# A nanobody against glycine cleavage system H protein

The surface this nanobody covers is formed by two helical segments, neighbouring strands and loops, and both ends of the target chain. It mixes aromatic and aliphatic side chains with several glutamates. The target is glycine cleavage system H protein from the Terrabacteria group, and the sequence may represent a single domain. Every structure here is computed, and every binding outcome is inferred from those structures without any measurement.

Target sequence: MTFEFEYPDNLRYTESHEYVRLEGEIATIGISSFAIRELGDIVFFELPKVGDTIVAGEPIGTVESVKAVAELYAPVSGTVTAQHGDVVDDPALVMDDPYDDGWLFQVRVDNPDTALAGTLGAGEYRARVEGEG

Starting nanobody: EVQLVESGGGLVQPGGSLRLSCTTSTSLGFLIEVGWYRQAPGKQRELVASIGVFGFTDYADSMKGRFTISRDNARNTVFLEMNNLTTEDTAVYYCNAERLISSDYSEDYWGQGTQVTVSS

This is the structural model for those sequences.
Amino acid sequence: MTFEFEYPDNLRYTESHEYVRLEGEIATIGISSFAIRELGDIVFFELPKVGDTIVAGEPIGTVESVKAVAELYAPVSGTVTAQHGDVVDDPALVMDDPYDDGWLFQVRVDNPDTALAGTLGAGEYRARVEGEG
Amino acid sequence: EVQLVESGGGLVQPGGSLRLSCTTSTSLGFLIEVGWYRQAPGKQRELVASIGVFGFTDYADSMKGRFTISRDNARNTVFLEMNNLTTEDTAVYYCNAERLISSDYSEDYWGQGTQVTVSS
């Protein structure tokens, strides 16, 4: 129960609660366990399409739950290379495991060396979310 | 520590409108809920409306249709628009913010309140 708000150390996070896993030039993007708890049952994702260019900080899609519709914001700049088809077809998969099986889409970043500028490390994100800062 | 500053209260005639503002010292994205409560003389503090981090709103039944809660993340401000006010709406209105302390615990923060008086 206490691990429900897990924030893996190998990820970066945004103030709008998206996460990024950067491996080489490919960023894998999803939403954090905090966002999932606060949204509740998710019923629909509108994700950027393969080939779209996204710019860090700009709205790129939506997530709809039984309670709310919220915007998704780009955590990095680059070109979308994949959507996670299983999650698009069954959004409830993010509820089980947002970080491994629940990723939403992937981006080839413009510059791997600067791609994560403006993102938060896990410790800083936890402190912001949980007030331990 | 989260600090909350209310404004917008005052004297208004029945049928009138007011907009209350609550400005937070912490980004609204890191507060799981911000809401308005009120306390009339001789009554217990009661929920008026609240809004969650992703925009989900909740209203007390008696407020539906007359009051609207909204948020402006850029200004760290939550608003309560109150329309068609009656003397029964006279109360001190308090802003409340809820922030997680851990995965299982949260803490509430309260403003000092703003007086709303509906009177001829």
């Amino acid at each position: 129960m206490t691990f429900e708000f897990e924030y893996p150390d190998n990820l970066r996070y945004t103030e709008s609660h998206e996460y990024v896993r950067l491996e080489g030039e490919i960023a894998t993007i999803g939403i954090s366990s905090f966002a999932i708890r606060e949204l509740g049952d998710i019923v629909f994702f509108e994700l950027p399409k393969v080939g779209d260019t996204i710019v860090a900080g700009e709205p790129i899609g939506t997530v709809e739950s039984v309670k709310a519709v919220a915007e998704l914001y780009a955590p990095v700049s680059g070109t979308v290379t994949a959507q996670h088809g299983d999650v698009v077809d069954d959004p409830a998969l993010v509820m089980d495991d947002p970080y491994d099986d629940g990723w939403l889409f992937q981006v080839r970043v413009d510059n791997p060396d600067t791609a994560l500028a403006g993102t938060l490390g896990a410790g800083e994100y936890r402190a912001r979310v949980e007030g331990e800062g | 520590e989260v600090q909350l500053v209310e404004s917008g209260g005052g004297l208004v005639q029945p049928g009138g409108s007011l907009r209350l503002s609550c400005t937070t010292s912490t980004s609204l994205g890191f507060l799981i809920e911000v809401g308005w409560y009120r306390q009339a003389p001789g009554k217990q503090r009661e929920l008026v409306a609240s809004i969650g981090v992703f925009g989900f709103t909740d209203y007390a039944d008696s407020m539906k249709g007359r009051f609207t809660i909204s948020r402006d993340n850029a200004r760290n401000t939550v608003f309560l628009e109150m329309n068609n006010l009656t003397t029964e709406d006279t109360a001190v209105y308090y802003c409340n913010a809820e922030r997680l302390i851990s995965s299982d615990y949260s803490e509430d923060y309260w403003g000092q309140g703003t007086q709303v008086t509906v009177s001829s």

Residues are numbered sequentially along each chain, with no antibody numbering scheme. In the starting model, the binder's CDR1 lies against target His17 and the helix containing Tyr125, and also reaches Phe34 and Glu38. CDR2 covers the target between Ala35 and Ala70, while CDR3 spans Phe5, Arg37 and Arg128. Each mutant is made from the current lead and compared with it, beginning with the starting nanobody.

## F30I

F30I in CDR1 has a strongly negative predicted effect. The binder's Phe30 rests among target Glu15, His17, Tyr125, Arg128 and Val129, and with isoleucine no reliable complex emerges. A short, branched side chain probably cannot span this site as a flat ring does. The mutation is discarded.

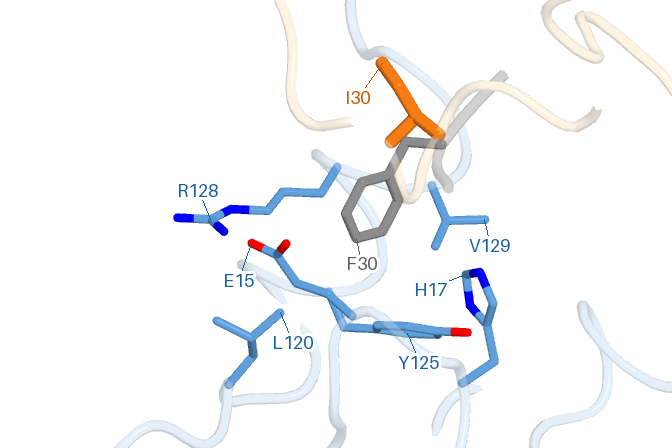
F30I, with the old side chain in gray, the new one in orange and target residues, including His17, Tyr125 and Arg128, in blue. Dashes in these pictures mark polar contacts in a single prediction; a bond that most other predictions lack is treated as absent in the text.

## F30L

F30L also ranks far lower than the current lead, and its placement on the target is again uncertain. Leucine stays hydrophobic and branches farther from the backbone than isoleucine, so the early branch alone is unlikely to explain the previous result. The ring's size or shape beside target His17 and Tyr125 seems to matter, and Phe30 stays.

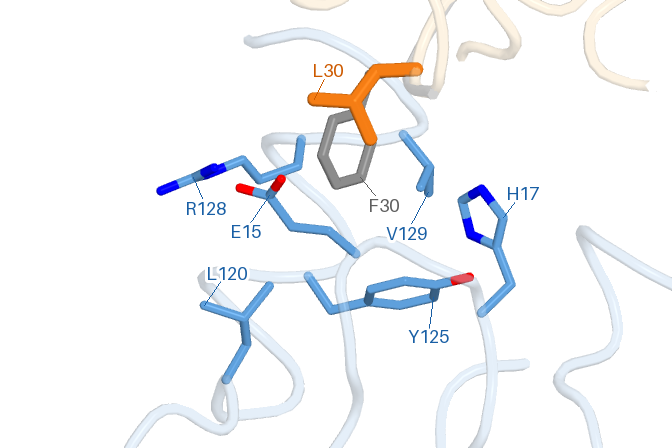
F30L beside target Glu15, His17, Tyr125, Arg128 and Val129.

## F56S

F56S in CDR2 is predicted to be advantageous. The binder's Phe56 touches only target Lys67, and serine keeps that contact, so the contacts do not explain the gain. One possibility is that a small polar group suits the neighbourhood of a flexible, charged lysine better than a bulky ring. This mutant becomes the current lead.

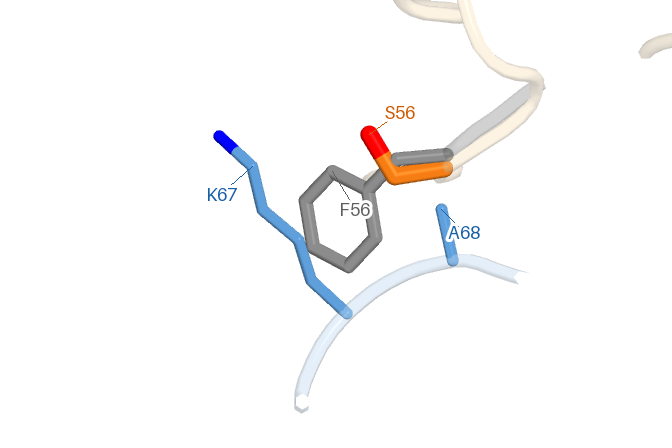
F56S next to target Lys67 and Ala68.

## F54S

With F54S, also in CDR2, predicted affinity falls sharply. The binder's Phe54 sits between target His17, Ala35, Glu38, Leu39 and Ala70, a largely nonpolar site, and the serine mutant cannot be placed with confidence. Serine presumably leaves most of that space empty. The same substitution thus fares very differently at two nearby phenylalanines, and this one is not kept.

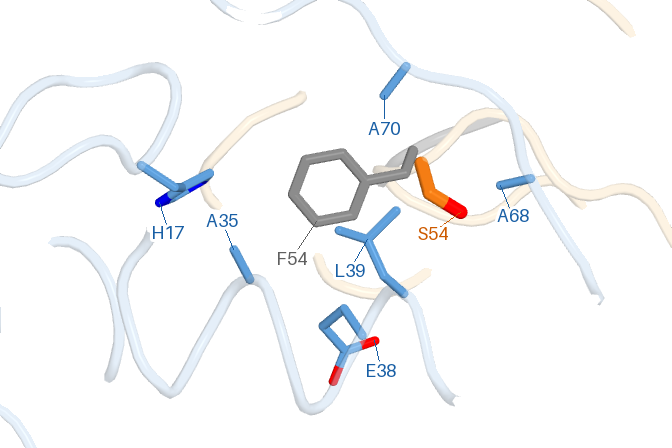
F54S, laid onto the earlier design's pose, with target His17, Ala35, Glu38, Leu39 and Ala70.

## F54L

F54L is predicted to be severely damaging. Leucine still meets target Ala35, Glu38 and Leu39 but no longer reaches His17 or Ala70. A new backbone hydrogen bond between binder Leu100 and target Gly131 does not compensate. Together with the serine result, this suggests that the site needs the full reach of the ring as well as its hydrophobicity. The current lead keeps Phe54.

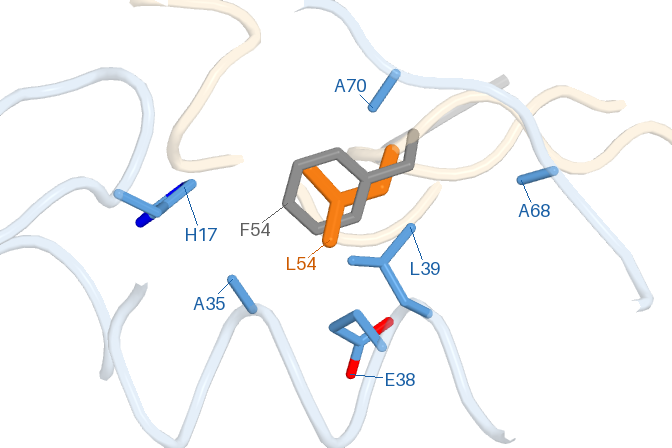
F54L among target His17, Ala35, Glu38, Leu39 and Ala70.

## I32L

I32L in CDR1 is predicted to be tolerated, ranking about level with the current lead. Both isomers lie against target Phe34 and Glu38, so the exact branching appears unimportant. Elsewhere, binder Leu100 leaves target Arg37, touches Glu130 and forms a backbone hydrogen bond with Gly131. With no net gain, Ile32 remains.

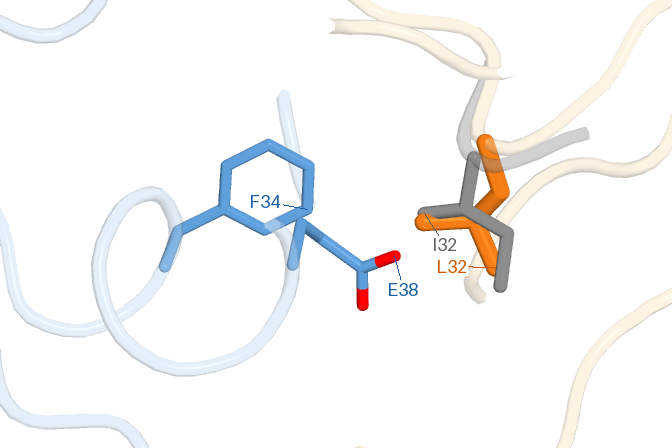
I32L against target Phe34 and Glu38.

## F30L with Ser56 in place

F30L, now made in the lead carrying F56S, again has a strongly negative predicted effect. The ring's contacts with target Glu15, His17, Tyr125, Arg128 and Val129 give way to a model with no dependable binding position. The CDR2 mutation evidently does not relieve the dependence on Phe30, which is retained.

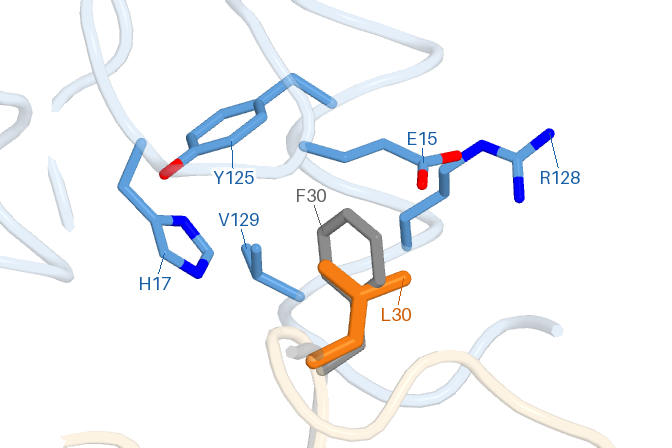
F30L in the Ser56 background, near target Glu15, His17, Tyr125, Arg128 and Val129.

## V53N

V53N in CDR2 ranks lower. In the current lead, the binder's Val53 sits against target Phe34 and Glu38, whereas asparagine only grazes these residues and His17. A polar amide is probably a poor substitute for valine's compact hydrocarbon surface beside an aromatic ring. Val53 stays.

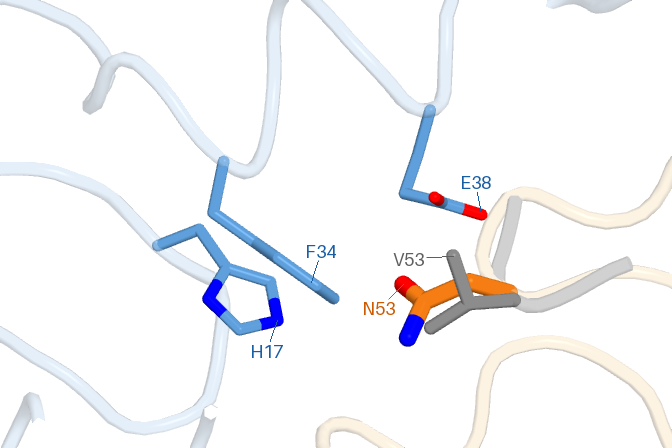
V53N with target His17, Phe34 and Glu38.

## L100T

For L100T in CDR3, the predicted effect is negative. The binder's Leu100 leans on target Phe34 and Arg37, but threonine makes only glancing contact with Phe34, Val129, Glu130 and Gly131. Binder Arg99 gains a contact with target Glu130, which does not offset the loss. The shorter, more polar side chain likely covers Phe34 too poorly, and the mutation is dropped.

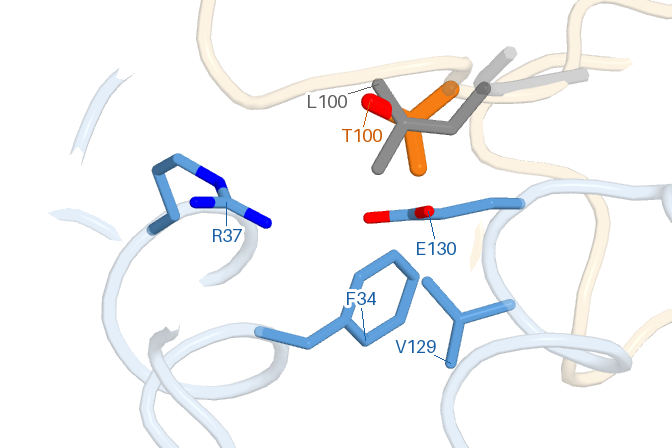
L100T near target Phe34, Arg37, Val129 and Glu130.

## R99K

Predicted affinity rises with R99K in CDR3. Lysine preserves the arginine's hydrogen bond to the backbone of target Arg128 but gives up its contact with Gly131, and binder Leu100 loses touch with target Arg37. These changes do not account for the improvement. Target Arg128 lies near the end of a helix, where free backbone carbonyls can welcome a positive group, and lysine's compact tip may simply fit there better. The mutant takes over as the current lead.

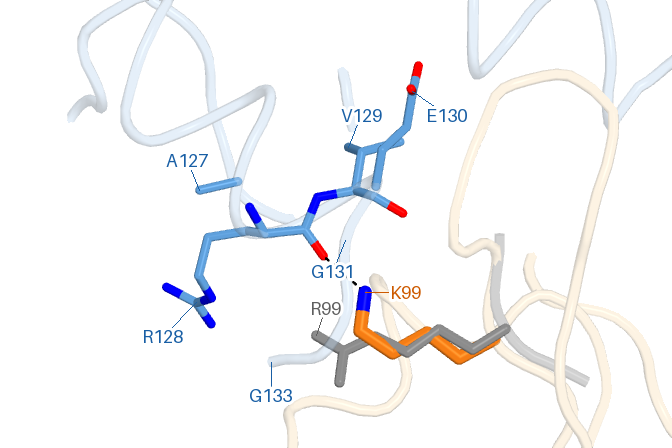
R99K beside target Arg128, Val129, Glu130 and Gly131.

## S103T

S103T in CDR3 leaves predicted affinity essentially unchanged. Like serine, threonine touches target Phe5 and hydrogen-bonds to Arg37 through its own backbone. That bond needs no particular side chain, and the added methyl group seems neither to help nor to interfere. The current lead keeps Ser103.

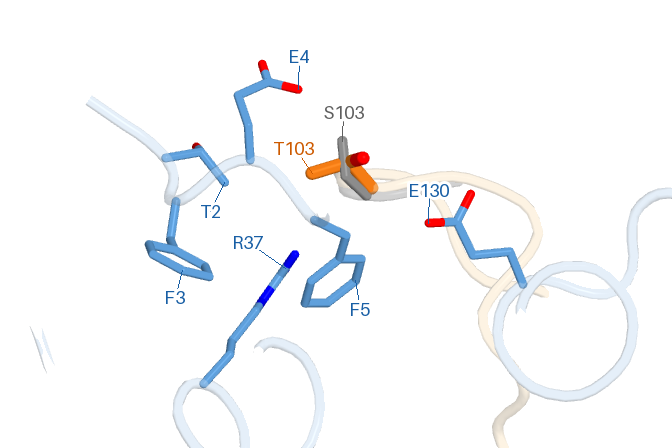
S103T with target Phe5, Arg37 and Glu130.

## K99L

K99L ranks far lower. Leucine touches target Gly131, but its side chain cannot replace lysine's hydrogen bond to the Arg128 backbone. The losses extend further: binder Ser27 gives up a hydrogen bond to target Glu15, and binder Ser103 comes away from target Phe5. Since arginine and lysine both fare much better, this position probably needs a positively charged hydrogen-bond donor. Lys99 is retained.

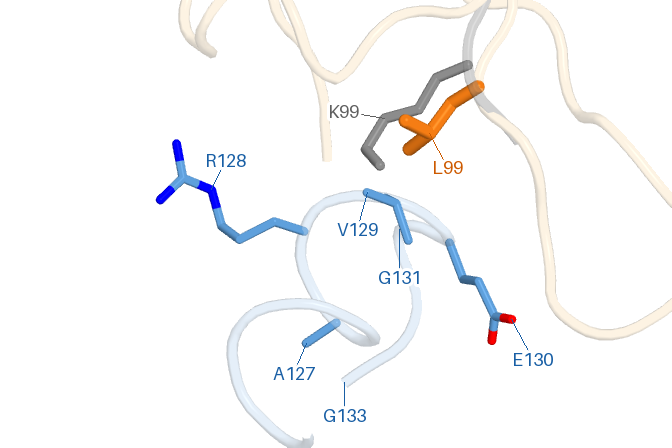
K99L beside target Arg128, Val129, Glu130 and Gly131.

## D104F

The predicted effect of D104F in CDR3 is positive. The binder's Asp104 touches and hydrogen-bonds to target Thr2, while phenylalanine instead lies against Phe3 and Glu4. Neighbouring binder Ser103 gains a contact with target Glu4 and a hydrogen bond to the Phe5 backbone.

The ring may help by offering nonpolar surface to Phe3, by removing a negative charge near Glu4, or both. The gain comes even though binder Glu1 now approaches the like-charged target Glu132. D104F is carried forward into the current lead.

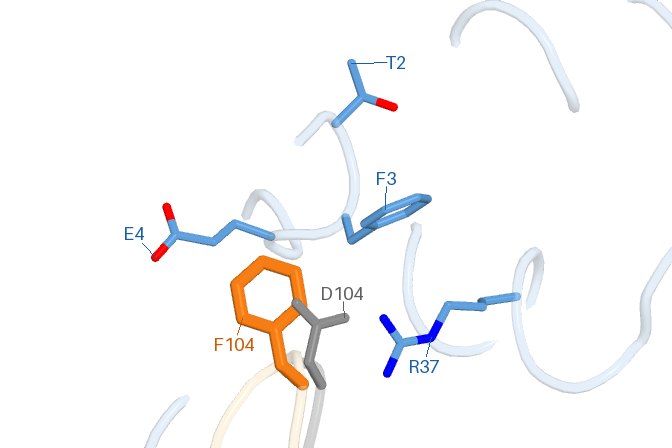
D104F against target Thr2, Phe3 and Glu4.

## S103D

S103D is predicted to be damaging. In the current lead, the binder's Ser103 touches target Glu4 and Phe5, hydrogen-bonds to Glu130 and the Phe5 backbone, and uses its own backbone to bond with Arg37. Aspartate keeps the Arg37 bond but shifts toward Phe3 and Glu4, bonding to the Glu4 backbone. It also puts a negative charge close to Glu130, where serine had made a hydrogen bond.

Binder Phe104 loses its contact with target Glu4. A backbone bond from binder Leu100 to target Gly131 and the separation of binder Glu1 from target Glu132 do not make up the difference. Repulsion and the loss of the hydroxyl are plausible causes, and Ser103 stays.

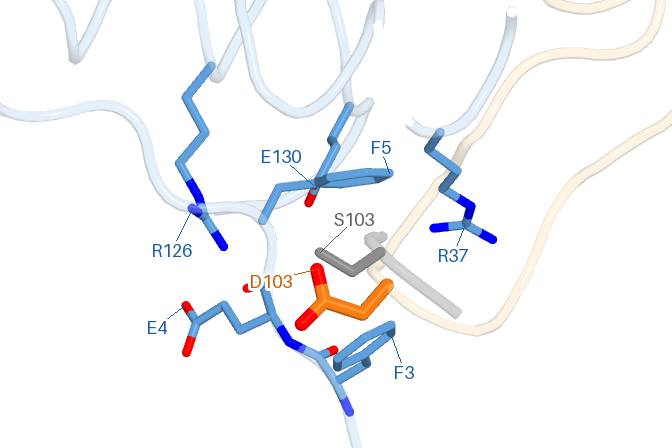
S103D among target Phe3, Glu4, Phe5, Arg37 and Glu130.

## S103E

S103E likewise ranks lower. Glutamate retains the contact with target Phe5 and the backbone bond to Arg37, but loses the Glu4 contact and the hydrogen bonds to Phe5 and Glu130. Binder Phe104 comes away from both target Phe3 and Glu4. The mutant falls behind even though binder Leu100 regains target Arg37 and binder Glu107 moves away from target Glu132.

Glutamate shows no close approach to Glu130, so direct repulsion cannot be the whole explanation at this position. Both acids lose serine's hydrogen bonds and disturb Phe104, which is the likelier common cause. The mutation is not adopted.

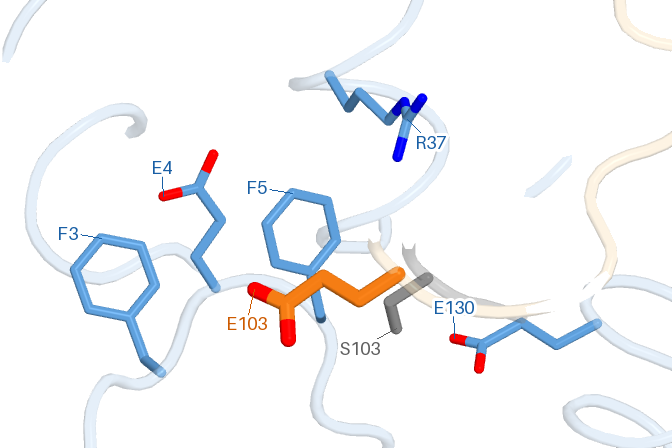
S103E among target Phe3, Glu4, Phe5, Arg37 and Glu130.

## The resulting design

The best design overall combines F56S, R99K and D104F. It ranks far higher than the starting nanobody, and its interface is predicted with confidence.

Final nanobody: EVQLVESGGGLVQPGGSLRLSCTTSTSLGFLIEVGWYRQAPGKQRELVASIGVFGSTDYADSMKGRFTISRDNARNTVFLEMNNLTTEDTAVYYCNAEKLISSFYSEDYWGQGTQVTVSS

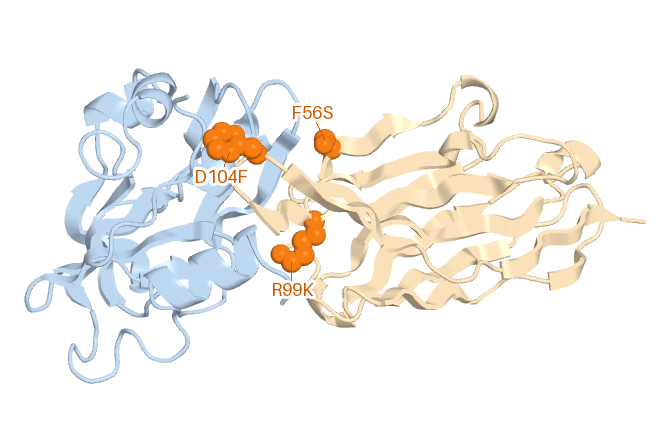
The whole final complex, with the target in pale blue, the binder in pale orange and the side chains changed by F56S, R99K and D104F as orange spheres.

## What this target wants from a binder

The predictions favor two aromatic anchors on either side of target His17: binder Phe30 toward Tyr125, Arg128 and Val129, and binder Phe54 toward Ala35, Leu39 and Ala70. Around target Phe34 they favor aliphatic side chains, with isoleucine or leucine at binder position 32, valine at 53 and leucine at 100. Beside target Lys67, serine is preferred to phenylalanine at position 56.

In CDR3, the models favor a positive donor at position 99, lysine above arginine. In the final complex it hydrogen-bonds to the backbone of target Arg128, Val129 and Gly131. Position 103 suits a small hydroxyl side chain, although threonine is tested only before D104F, and phenylalanine at 104 covers target Phe3 and Glu4. Binder Glu1 and Glu107 remain near target Glu132, and neither has been mutated.

The predictions argue against replacing either aromatic anchor with a smaller side chain, putting polar residues at 53 or 100, making 99 hydrophobic, or placing an acid at 103.